# Designing a minibinder against a Bacillaceae response regulator

The target is a DNA-binding response regulator from Bacillaceae.

Target sequence: MIKVIVVDDEYIVRKGLIATINWGKYNMEVVADAANGVKGWEQFLEHTPEVVITDIVMPEMNGIELAREIKQEAPHTKILLLSCHRDFEYAQEGIKLGASGYIVKTAFQDDEFEEYLAAFAKEIEREKAENPPHIYQKVGHDAWPEPIQKAVQLITKDLSKSHSSADIAYEVGLSRSHFSTLFKKSVGESFSDFTEKLKLTAACELLESTSFTLQEIGEKIGIQDGKYLSKWFKKCTGETPSEYRQTKRRMESNNFPPLA

Starting minibinder: SEIERWIEEIESNLKRILRKLERREYSTSFFRIMVRYLMQETDAALEKVWFAEEEDEESENRLKALMRELSKLDRRAEANPNNNYDKVLGL

Every structure and effect described here comes from computational prediction, not from measurement.

## Helix 2 and the loop before it

Step 1 is F30E+W50Y, both in the binder's helix 2. Phe30 rests against target Val13, Lys105 and Phe108, and Trp50 against target Leu214, Gly226, Lys227 and Ser230. With F30E+W50Y, the binder is predicted to bind about as tightly, so the starting design remains the running best. Glu30 only grazes the target, Tyr50 keeps just target Lys227, and binder Ile17, Tyr26 and Ser27 lose contacts. Neither original ring seems essential.

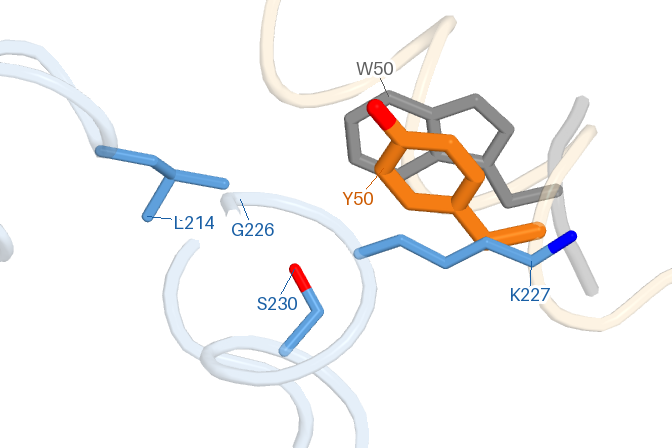
W50Y beside target Leu214, Gly226, Lys227 and Ser230, with the old side chain gray, the new one orange and target residues blue. In every panel, a dashed line is a polar contact in that particular model; the text follows the consensus of the predictions, so the two can differ.

Step 2 is Y26M+E41D. Binder Tyr26, in the loop, hydrogen-bonds to target Glu10, while Glu41 in helix 2 has no lasting contact. The variant's predicted affinity is lower than that of the running best, and it is dropped. Met26 merely brushes target Lys105 and Thr106, and Asp41 finds no partner. Losing the tyrosine hydroxyl may be the cause, although aspartate also suits helices less well than glutamate.

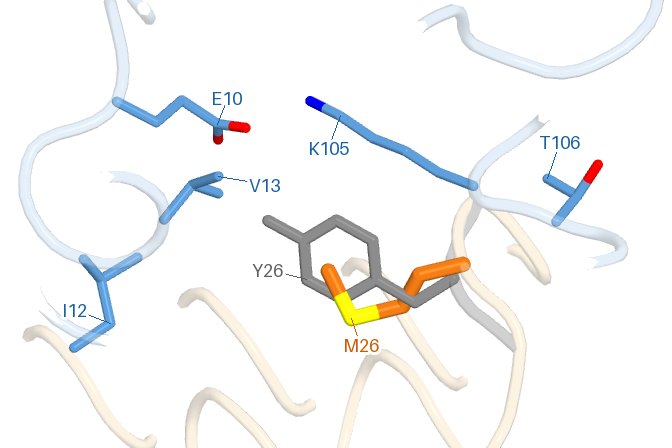
Y26M with target Glu10, Ile12, Val13, Lys105 and Thr106.

Step 3 is S27A. Binder Ser27, also in the loop, lies along target Thr106, Ala107 and Phe108 and hydrogen-bonds to the backbone of target Lys105 and Phe108. The variant's modelled engagement likely remains steady, and serine stays. Ala27 keeps the packing and a backbone-to-backbone bond with target Lys105, which suggests that these matter more than the hydroxyl.

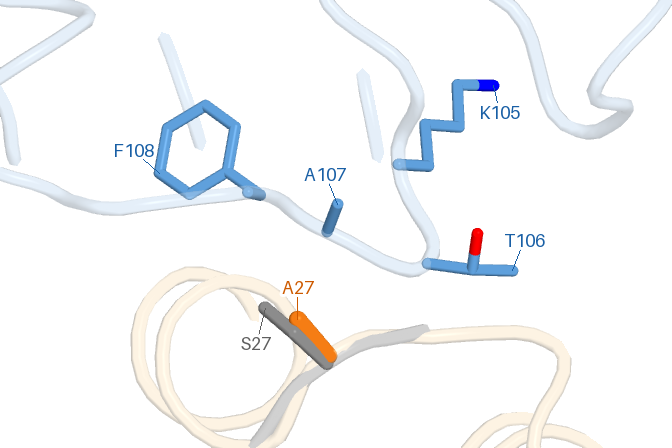
S27A with target Lys105, Thr106, Ala107 and Phe108.

Step 4 is Y26D+M34K. Binder Tyr26 bonds to target Glu10, and Met34 in helix 2 covers target Ile12 and Val13. For this variant, the interface is computed to bind worse, and the pair is discarded. The binder cannot be placed reliably, so its new contacts are unknown. An acid near target Glu10 and a charge against hydrophobic side chains could each be unfavorable.

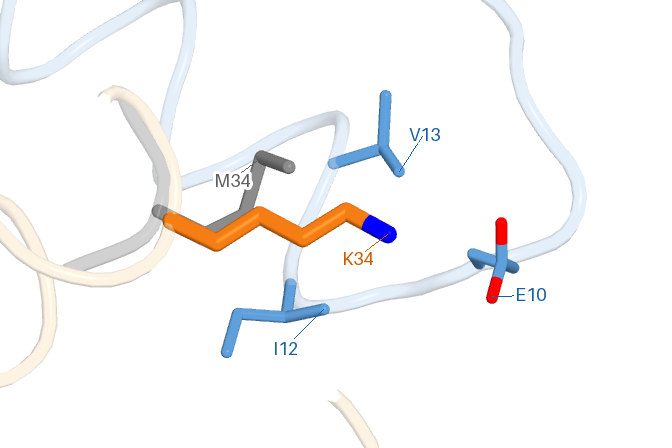
M34K with target Glu10, Ile12 and Val13.

Step 5, M34Q, changes only the methionine over target Ile12 and Val13. Predicted affinity is diminished versus the running best, so Met34 stays. Gln34 reaches the same residues, but its polar amide is probably a poorer match for this nonpolar patch, as lysine's charge would be.

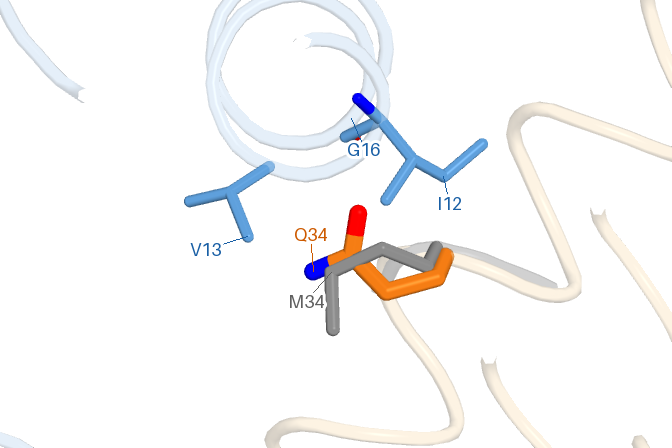
M34Q with target Ile12, Val13 and Gly16.

Step 6, F30G, removes the binder ring that meets target Val13, Lys105 and Phe108. With F30G, the modelled binder appears to bind about as tightly, and the running best is unchanged. Gly30 scarcely reaches target Phe108, and binder Ser27 loses a hydrogen bond to the backbone of target Lys105. As in step 1, a well-packed ring seems to contribute little.

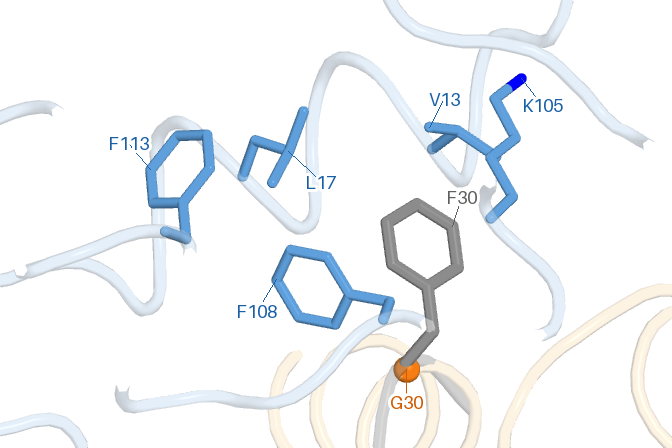
F30G with target Val13, Leu17, Lys105, Phe108 and Phe113.

Step 7 is A44K, at a helix 2 position in light contact with target Ser242. The variant's computed affinity is about the same as that of the running best, and it is not adopted. The longer Lys44 settles against Ser242, and binder Phe30 gains target Phe113, apparently without net benefit.

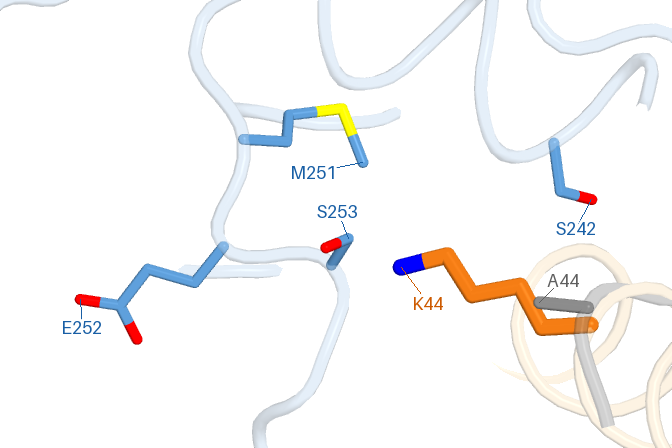
A44K with target Ser242, Met251, Glu252 and Ser253.

Step 8 is I33L. Binder Ile33, in helix 2, sits among target Gly16, Leu17, Thr20, Phe108 and Phe113. The variant's engagement is predicted to intensify, and it becomes the running best. Leu33 contacts target Leu17, Thr20 and Phe108, and its backbone hydrogen-bonds to Thr20. Binder Arg36 now leans on Thr20 too, while binder Ser29 and the Pro81 backbone bond to target Gln109. Leucine branches farther from the backbone than isoleucine, which may let the helix seat better while keeping this site hydrophobic.

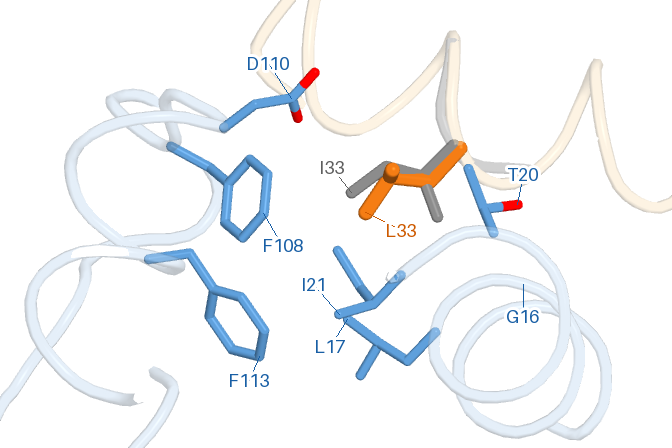
I33L with target Gly16, Leu17, Thr20, Phe108 and their neighbors.

## Helix 1 and the adjoining loop

Step 9 is E25D, at a binder loop position that skims target Lys105 and Thr106. For this variant, the modelled interface binds much as before, and Glu25 stays. Asp25 is equally peripheral, so shortening the acid presumably disturbs little.

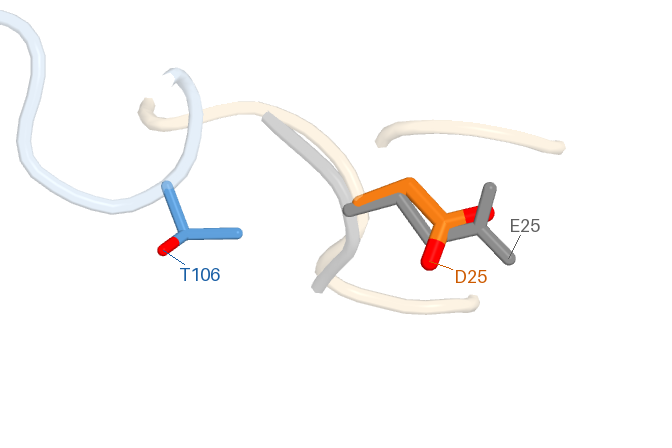
E25D with target Thr106.

Step 10 is R16Y+K20R, both in the binder's helix 1. Arg16 has no stable partner, and Lys20 forms a salt bridge with target Glu10. Predicted affinity is improved over the running best, and both substitutions are carried forward. Tyr16 hydrogen-bonds to target Glu10 and lies against both it and target Ile12, while Arg20 preserves the salt bridge. A ring bearing a hydroxyl plausibly suits this meeting of nonpolar and acidic surface, but neither substitution is tested alone.

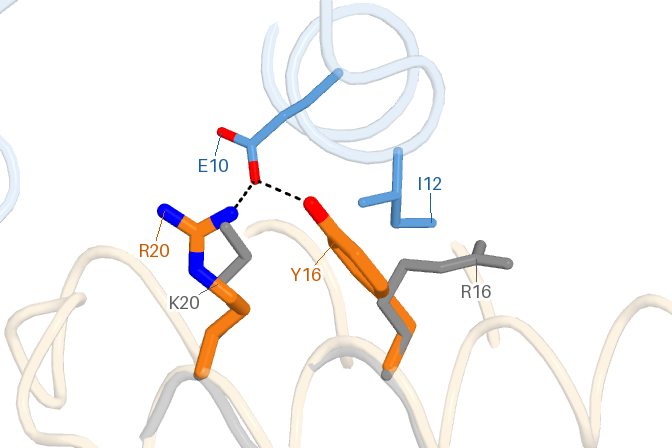
R16Y+K20R with target Glu10 and Ile12.

## Along the helices and at the rim

Step 11 is Y37S. Binder Tyr37, in helix 2, hydrogen-bonds to target Tyr11 and spreads over target Ile12, Lys15, Gly16 and Ala19. With Y37S, the binder is predicted to bind far less tightly, so tyrosine stays. Ser37 hardly reaches that helix, and the bonds from binder Leu33 to target Thr20 and binder Ser29 to target Gln109 disappear. The target's small glycine and alanine probably leave a hollow that a broad ring fills and serine cannot.

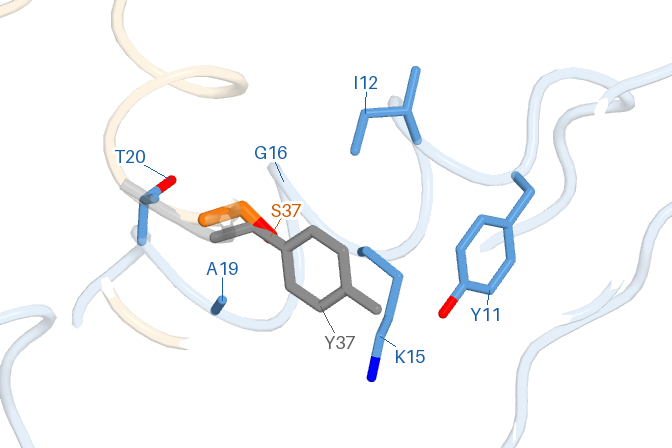
Y37S with target Tyr11, Ile12, Lys15, Gly16, Ala19 and Thr20.

Step 12 is E9D+R24A. Binder Glu9, in helix 1, has no persistent contact, and loop residue Arg24 just brushes target Thr106. The variant's expected affinity roughly matches that of the running best, and neither change is kept. Asp9 and Ala24 are no more involved than their predecessors. Binder Gln40 loses its hydrogen bond to target Arg249, seemingly at little cost.

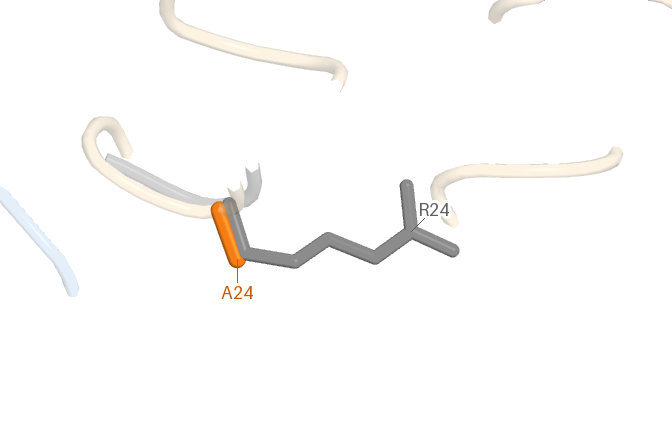
R24A, with no target residue near enough to be drawn.

Step 13 is R24L+F51D. Binder Arg24 grazes target Thr106, while Phe51 in helix 2 rests on target Ser230, Lys231, Lys234 and Thr240. The variant's predicted engagement remains about steady, and the running best stands. Leu24 stays marginal. Asp51 forms a salt bridge with target Lys234 but sits near the like-charged target Glu243. These effects may cancel, or this patch may simply matter little.

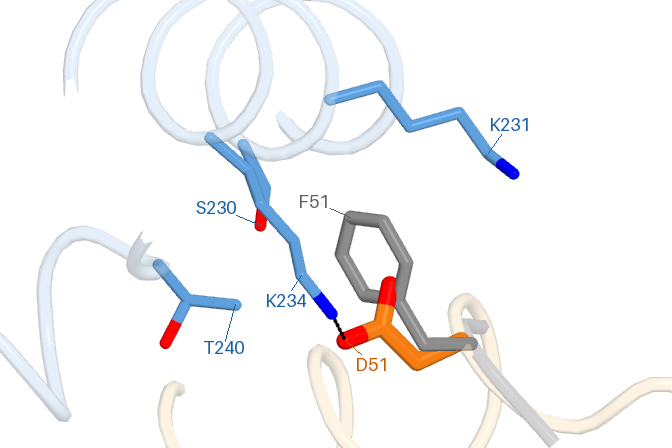
F51D with target Ser230, Lys231, Lys234 and Thr240.

Step 14 is L33V. In the running best, binder Leu33 touches target Thr20 and Phe108 and bonds to Thr20 through its backbone. For this variant, the interface is computed to bind far worse, and leucine stays. Val33 contacts target Gly16, Leu17, Thr20 and Phe108, much as isoleucine does, but the hydrogen bonds to target Thr20 and Gln109 from step 8 vanish. Valine shares isoleucine's branching next to the backbone and is smaller, so both shape and size probably count.

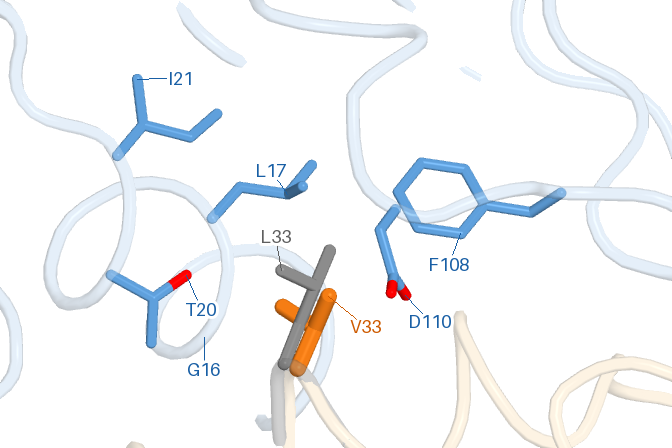
L33V with target Gly16, Leu17, Thr20, Ile21, Phe108 and Asp110.

Step 15 is S27V+E47M. Binder Ser27 runs along target Lys105 to Phe108, while Glu47 in helix 2 touches target Leu214 and hydrogen-bonds to target Ser230, Thr240 and Ser242. Predicted affinity is greatly diminished versus the running best, and the pair is discarded. Met47 touches target Leu214, Pro241 and Ser242 without hydrogen bonds. Val27 keeps the backbone bond to target Lys105 but loses the bond to target Phe108. Binder Ser29 and Pro81 also lose their bonds to target Gln109, and binder Asn83 its bond to target Thr106. Since alanine is tolerated at position 27, valine's bulk is a likelier problem than the missing hydroxyl, though E47M could also be responsible.

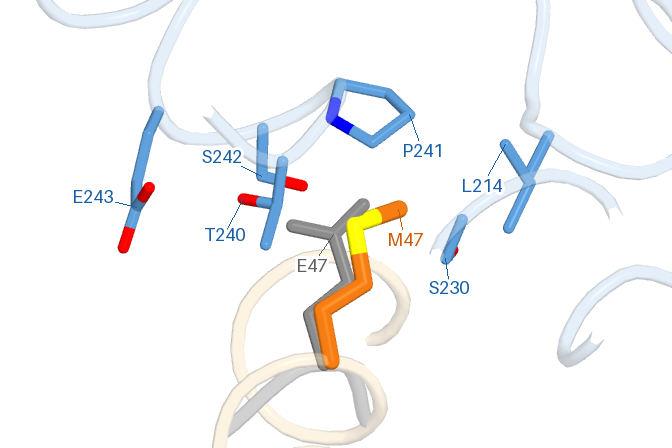
E47M with target Leu214, Ser230, Thr240, Pro241, Ser242 and Glu243.

Step 16 is W50A. Binder Trp50 lies against target Leu214, Gly226, Lys227 and Ser230. With W50A, the binder is predicted to bind more tightly, and the substitution is kept. Ala50 makes no lasting contact, binder Gln40 loses its bond to target Arg249, and binder Glu47 loses packing against target Thr240 and Ser242. These lost contacts do not explain the gain.

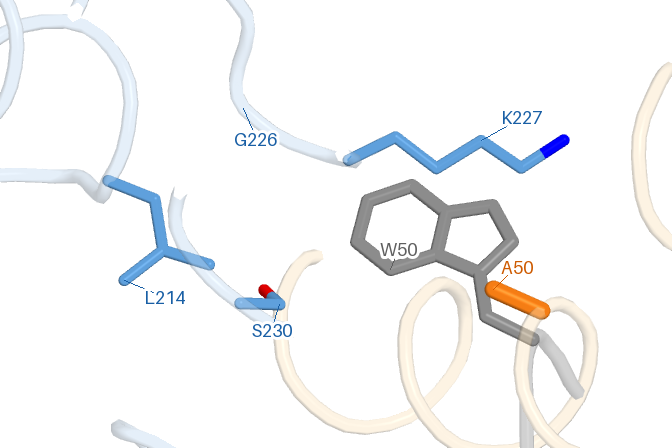
W50A with target Leu214, Gly226, Lys227 and Ser230.

## The interface as a whole

The overall best design carries R16Y+K20R+I33L+W50A. It is predicted to bind far better than the start, and its interface is modelled with confidence.

Final sequence: SEIERWIEEIESNLKYILRRLERREYSTSFFRLMVRYLMQETDAALEKVAFAEEEDEESENRLKALMRELSKLDRRAEANPNNNYDKVLGL

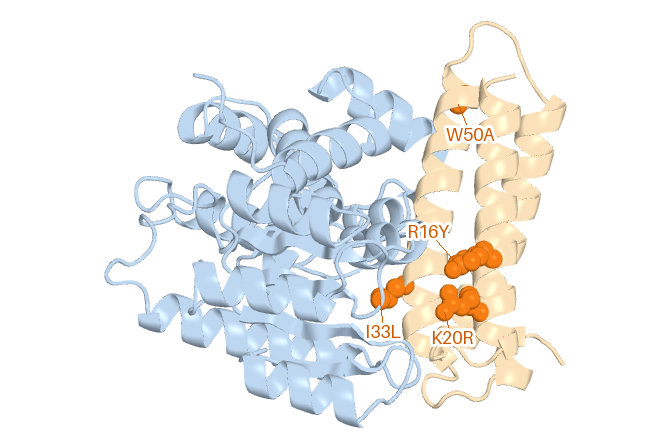
The final complex, with the target pale blue, the binder pale orange and the side chains of R16Y+K20R+I33L+W50A as orange spheres.

The predictions favor a binder that concentrates on two target stretches, Glu10 to Thr20 and Lys105 to Gln109. The starting contacts between target Ser211 and Arg249 are absent from the final interface, and at binder position 50, which initially faces that region, alanine is preferred to tryptophan.

The clearest preferences lie in the binder's helix 2: leucine at 33 against target Thr20 and Phe108, nonpolar methionine at 34 over target Ile12 and Val13, and tyrosine at 37 across target Gly16 and Ala19. Around target Glu10, the favored design offers hydrogen-bond donors and a positive charge through Tyr16, Tyr26 and Arg20, although that evidence comes from paired substitutions. A small residue at binder position 27 suits the backbone pairing with target Lys105, while binder positions 24, 25, 30, 44 and 51 tolerate the changes tried.

In the binder, the predictions argue against isoleucine and especially valine at 33, a polar residue at 34 and a small one at 37. Less certainly, they also argue against replacing Tyr26, adding bulk at 27 or removing the acid at 47.